Student: The target is an adhesin from Actinomycetes, possibly a single domain of it. What is its binding site like? Here are the sequences.

Target: MHAEGRFGDCALDMASGQVRLDHVTALRGRLRAGEVTVGRLAGSARIDGGAAGVRIGEAEGIVRYTGSTGKVWIGHAWSDVDLGGASGGFDIDRADGSVTAKAGACPIRVGRMSRGKADLANASGGIEIGISEGTAARVDAESTKGRVRDSLPAQDGPGGFDDEVEVYARTRLDDIVIHPAAG

Starting minibinder, 67 residues: SDDDFSEDMIEQGMQAVEKIKNEAGKKDEKEYEFTEEQLRELTYALLRGIKNGDFSEFDELFDKYIQ

Folding the sequences together gives this model.
């Protein structure tokens, strides 16, 4: 199924299909396969995606996704994000709220995070998180078989930072990379 | 029960455990094998880990079964 346009509250219950929503106030969806693309989500989304992928350009409200193999991309998350899946991939370019991502064989990437708590765990695929320049970060990261590569600059005293990020990251097989992000 | 997972989720969880097994084997330069019972147990542990945000059960079983 292919649907485009601007919508208020939207409810989807589909076995498969391609859905494109330019503007949505709230989204509730249950999809087994296919893809949902949202340009701007003004409120919240709750998606049971199965194998369906989700792409959201700007998410102003809370996003909750649970799937099996679906891939999730969010361009800019203004609020909290909660992602879960057995495999696939989770990719958030910019996060200005807390991020929880729990996955099996599924890479997790947060390109730039400016505030809130990142609670990230997978068994494989690796974890990458960038911390916005000018943001203080407290990092608690461990990999069972890989390495933690933390390249954040030293943080001296309370001055010079507008926001804080807490990072809790765990993986089994691969690396956790924590780096400064241009901004 | 925490084990109320859909059939699709269980099937995809099992495939994820197989992928994790193969990736671990490549890193360790070994070929690991799980019995059907071990695979099922690991699959539920993985899915519970995803749901609850705590992979300690999965890690303990995985370590046990690959020695």
């Amino acid at each position: 199924m292919h649907a485009e346009g601007r919508f208020g509250d939207c409810a989807l219950d589909m076995a498969s299909g391609q859905v494109r929503l330019d503007h949505v106030t709230a989204l509730r969806g249950r999809l087994r396969a296919g893809e949902v693309t949202v340009g701007r989500l003004a409120g919240s989304a709750r998606i049971d995606g199965g194998a369906a992928g989700v792409r959201i350009g700007e998410a102003e409200g809370i996003v909750r996704y649970t799937g099996s193999t679906g891939k999730v991309w969010i361009g800019h998350a203004w609020s909290d994000v909660d992602l879960g899946g057995a495999s696939g991939g989770f990719d958030i370019d910019r996060a200005d709220g807390s991020v929880t991502a729990k996955a099996g064989a599924c890479p997790i990437r947060v390109g730039r995070m400016s505030r809130g708590k990142a609670d990230l765990a997978n068994a494989s695929g690796g974890i990458e998180i960038g911390i916005s320049e000018g943001t203080a970060a407290r990092v608690d990261a461990e990999s069972t078989k890989g390495r933690v590569r933390d390249s954040l600059p030293a943080q001296d005293g309370p001055g010079g930072f507008d926001d804080e990020v807490e990072v809790y990251a765990r993986t089994r097989l691969d690396d956790i990379v924590i780096h400064p992000a241009a901004g | 029960s925490d084990d109320d997972f859909s059939e699709d989720m269980i099937e995809q969880g099992m495939q994820a455990v197989e992928k994790i097994k193969n990736e671990a084997g490549k890193k360790d330069e070994k070929e690991y094998e799980f019995t059907e019972e071990q695979l099922r147990e690991l699959t539920y542990a993985l899915l519970r880990g995803i749901k609850n945000g705590d992979f300690s059960e999965f890690d303990e079983l995985f370590d046990k079964y690959i020695q």

Tutor: The site spans strands and loops rich in small residues, such as G84, A86, G104 and A123, along with polar S68 and T69, hydrophobic L173, and charged R172 and D174. The binder meets it with three helices. All structures and binding outcomes here are computed, not measured.

Student: What does the mutation I20->F in helix 1 do?

Tutor: Predicted binding is much weaker, so the starting design remains the running best. Isoleucine rests against the target's A105 and A123. Phenylalanine keeps A123 but trades A105 for S124, R172 and L173, while the binder's M9 and F62 lose contacts elsewhere. The ring may be too bulky to let the rest of the binder settle.

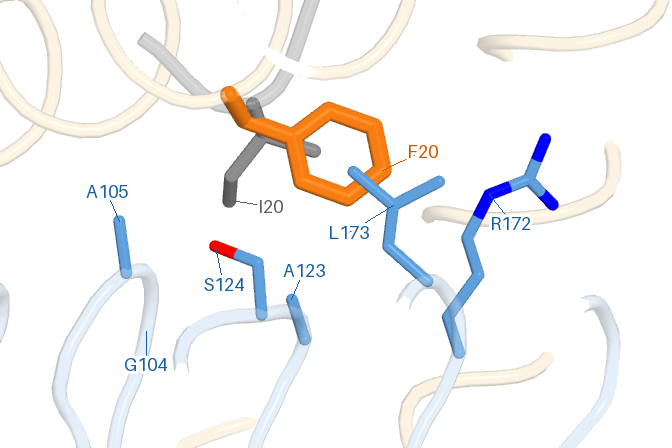
I20->F, with the old side chain gray, the new one orange, and target residues including A105, A123 and L173 blue. The close-ups each come from a single predicted structure, whose polar contacts are dashed; the text counts only contacts that most of the models share.

Student: How about L46->H in helix 2?

Tutor: It is expected to hurt badly and is dropped. Leucine lies against the target's G104, where the lack of a side chain leaves backbone accessible. The histidine variant cannot be placed reliably, so its contacts are unknown, but a polar ring plausibly covers that surface poorly.

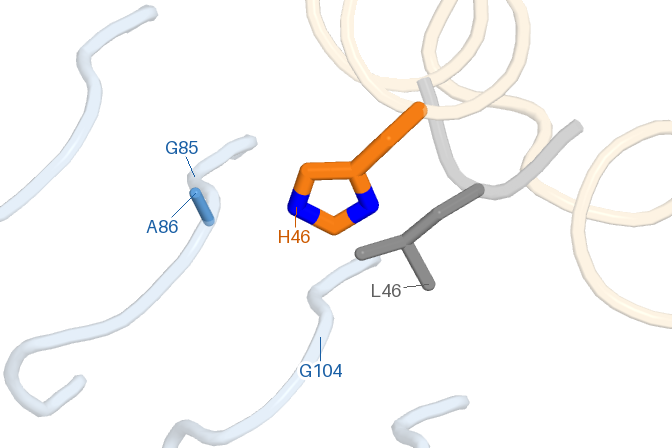
L46->H beside the target's G85, A86 and G104.

Student: And Q12->H in helix 1?

Tutor: This variant comes out ahead in the prediction and becomes the running best. Like glutamine, histidine touches the target's S68 and T69, and it adds a hydrogen bond to S68. A ring with polar nitrogens may suit this hydroxyl-bearing loop.

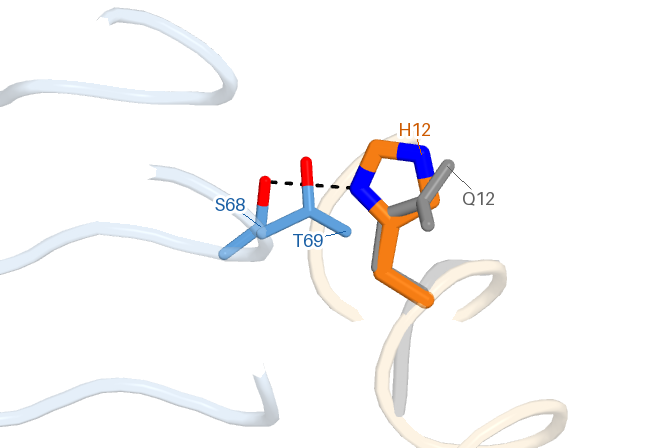
Q12->H with the target's S68 and T69.

Student: What happens with I20->V?

Tutor: The modelled interaction gets weaker, so isoleucine stays. In the running best it meets the target's G104 and A123, whereas the shorter valine meets only L173. Since phenylalanine also falls behind, this spot seems to need a particular size and shape as well as hydrophobicity.

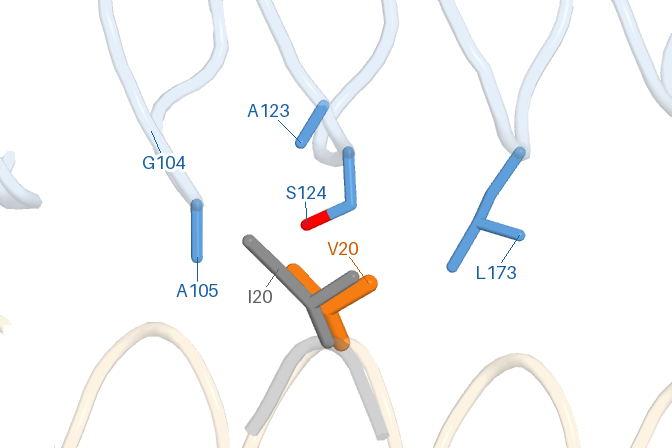
I20->V near the target's G104, A123 and L173.

Student: What about H12->S?

Tutor: That mutation is predicted to diminish binding, and histidine is kept. Serine still touches the target's S68 but loses the hydrogen bond to it and the contact with T69. It is probably too short to engage the loop as fully.

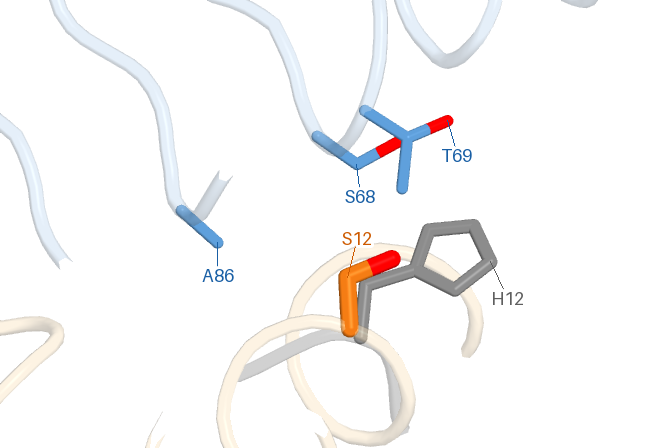
H12->S alongside the target's S68, T69 and A86.

Student: How does I66->T in helix 3 fare?

Tutor: Predicted binding is stronger, and T66 joins H12 in the running best. Isoleucine only grazes the target's R172, and threonine has no lasting contact with the target. The contacts do not explain this gain.

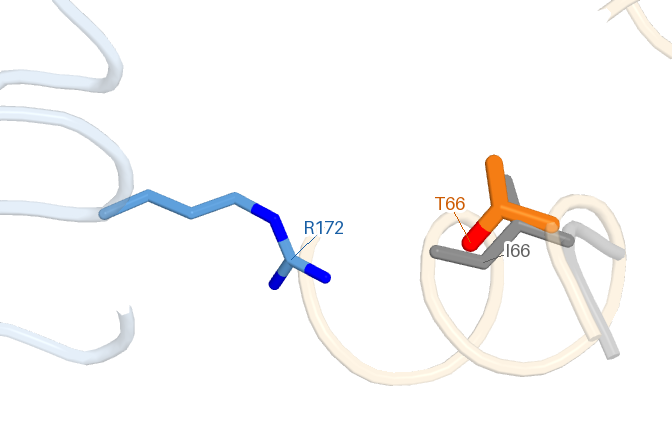
I66->T and the target's R172.

Student: What does G49->L do in helix 2?

Tutor: It is predicted to boost binding and is carried forward. Glycine makes no stable contact, while leucine brushes the target's K102, A103 and A121. Elsewhere, the binder's F55 gains the target's R170 and T171, and binder K27 forms a salt bridge with target D174, whose like charge is no longer close to binder E23. Against that, binder D8 loses a salt bridge to target R32, and H12 loses its hydrogen bond. Leucine may act indirectly, by steadying the helix or adjusting how the binder sits.

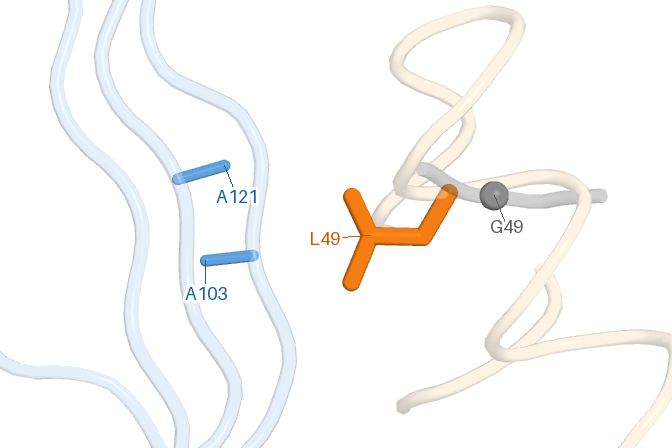
G49->L with the target's A103 and A121.

Student: And its neighbour, with I50->N?

Tutor: The variant comes out behind in the prediction and is set aside. Isoleucine spreads over the target's G84, G85, A86 and A103, but asparagine retains only G84. Contacts gained along helix 1 do not make up the difference. An amide is costly to remove from water, and this glycine and alanine patch probably offers little in return.

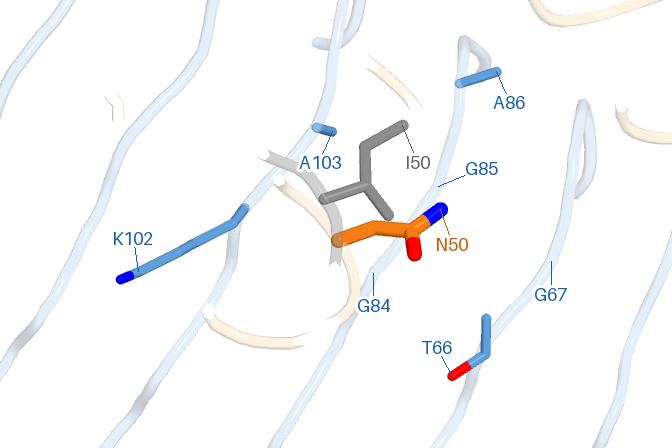
I50->N among target residues including G84, G85, A86 and A103.

Student: What comes of A16->Y in helix 1?

Tutor: It is expected to hurt, so alanine remains. Alanine sits against the target's A86. Tyrosine also reaches T69 and S87, but the binder's M9 and H12 lose their hold on the target's S68 and T69 loop. The large ring seems to displace its neighbours.

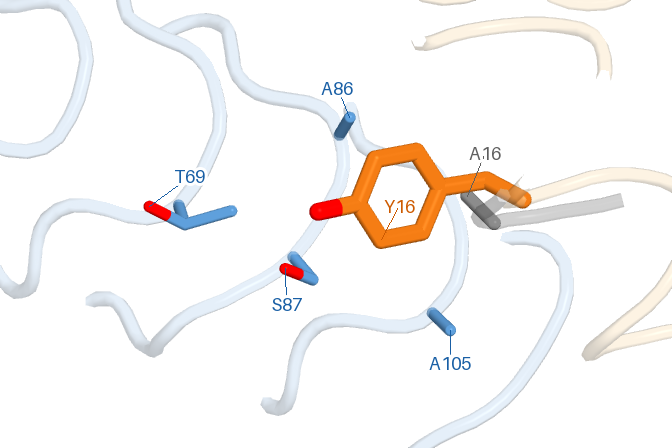
A16->Y beside the target's T69, A86 and S87.

Student: What about D63->E in helix 3?

Tutor: Predicted binding is about the same, and the running best keeps D63. Either acid forms a salt bridge with the target's R172, although with glutamate the binder's D59 stops packing against that arginine. Charge may matter more here than length.

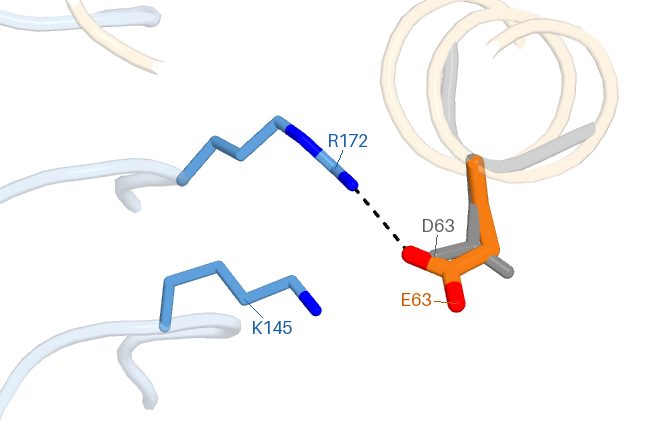
D63->E with the target's K145 and R172.

Student: How does H12->N compare?

Tutor: The modelled interaction is essentially unchanged, so H12 stays. Histidine now touches the target's S68 and T69 without a hydrogen bond. Asparagine touches only S68, and the binder's M9 and D59 lose some packing. Serine also keeps only S68 yet falls behind, so the contacts do not explain the difference. Side-chain size could matter, as could the mutations adopted in between.

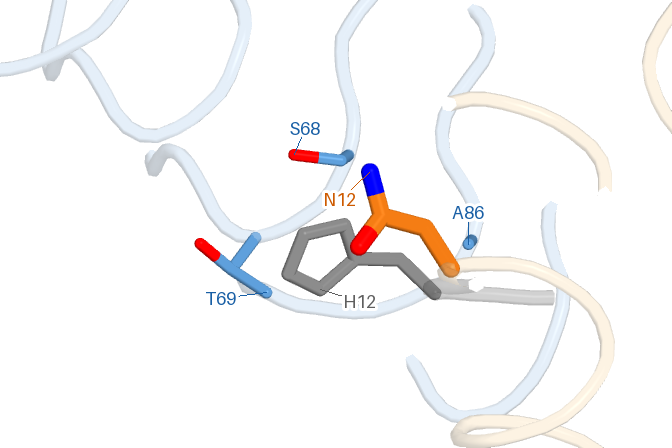
H12->N near the target's S68, T69 and A86.

Student: What is the effect of F55->P in helix 3?

Tutor: Predicted binding is weaker, and the mutation is not kept. Phenylalanine lies across the target's A121, R170, T171 and R172, while proline reaches only R170. The binder's L49 and G53 gain contacts with the target's K102, but I20 and D59 lose some of theirs. Proline's small ring probably cannot replace a broad aromatic face.

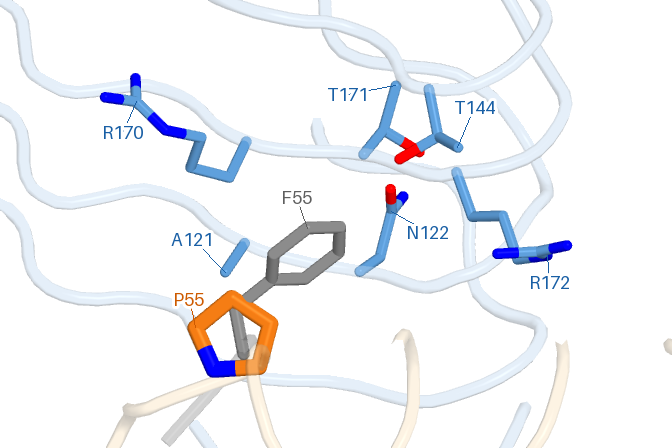
F55->P with target residues including A121, R170, T171 and R172.

Student: And L49->E?

Tutor: This variant comes out far behind in the prediction, so leucine stays. Its light contacts with the target's K102, A103 and A121 disappear, and glutamate forms no stable salt bridge with that lysine. The binder's F55 also shifts from the target's R170, T171 and R172 toward A103. Both mutations at position 49 suggest that it influences how F55 sits, and a charge beside these alanines may be unwelcome.

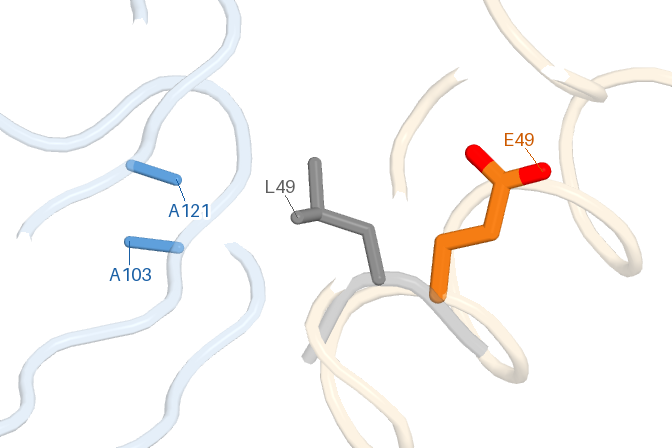
L49->E alongside the target's A103 and A121.

Student: What does F55->Q give?

Tutor: The modelled interaction gets much weaker, and F55 is retained. Glutamine exchanges the ring's packing on the target's A121, R170, T171 and R172 for a hydrogen bond to the backbone of N122. The binder's F58 and D59 lose contacts too. Together with proline, this suggests that broad packing here also supports the neighbouring part of helix 3.

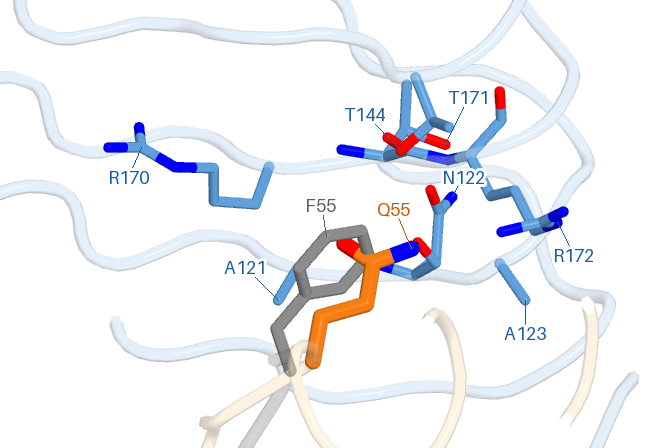
F55->Q among target residues including A121, N122, R170 and R172.

Student: How about F62->M in that helix?

Tutor: It comes out roughly level in the prediction, leaving the running best as it is. Both side chains lean on the target's R172, so an aromatic ring seems optional. Elsewhere, binder K27 swaps its salt bridge with target D174 for a hydrogen bond to the backbone of L173, and binder D59 loses some packing.

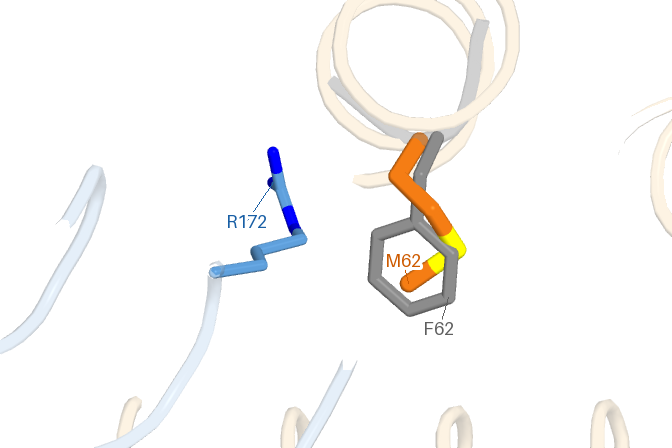
F62->M and the target's R172.

Student: Which design is best overall?

Tutor: The one carrying Q12->H, G49->L and I66->T, whose predicted binding is far stronger than that of the starting design.

Its sequence is: SDDDFSEDMIEHGMQAVEKIKNEAGKKDEKEYEFTEEQLRELTYALLRLIKNGDFSEFDELFDKYTQ

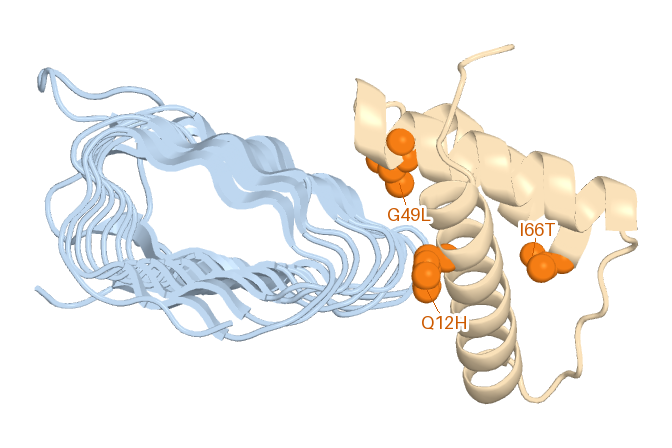
The final complex, with the target pale blue, the binder pale orange, and the side chains from Q12->H, G49->L and I66->T as orange spheres.

Student: So what does this target want from a binder?

Tutor: The predictions favor well-fitted hydrophobic side chains over the target's glycine and alanine surface: on the binder, isoleucine at 20 and 50, leucine at 46 and 49, and phenylalanine at 55, which extends to the target's R170, T171 and R172. They also favor a small residue at 16 and histidine at 12, where asparagine does about as well. Threonine is preferred at 66, for reasons the contacts leave open.

Around that core, the modelled binder pairs D59 and D63 with the target's R172, and K27 with the target's D174. Glutamate at binder position 63 and methionine at 62 are tolerated. The predictions disfavor polar or charged replacements at 46, 49, 50 and 55, proline at 55, bulky rings at 16 and 20, and shortening to valine at 20 or serine at 12.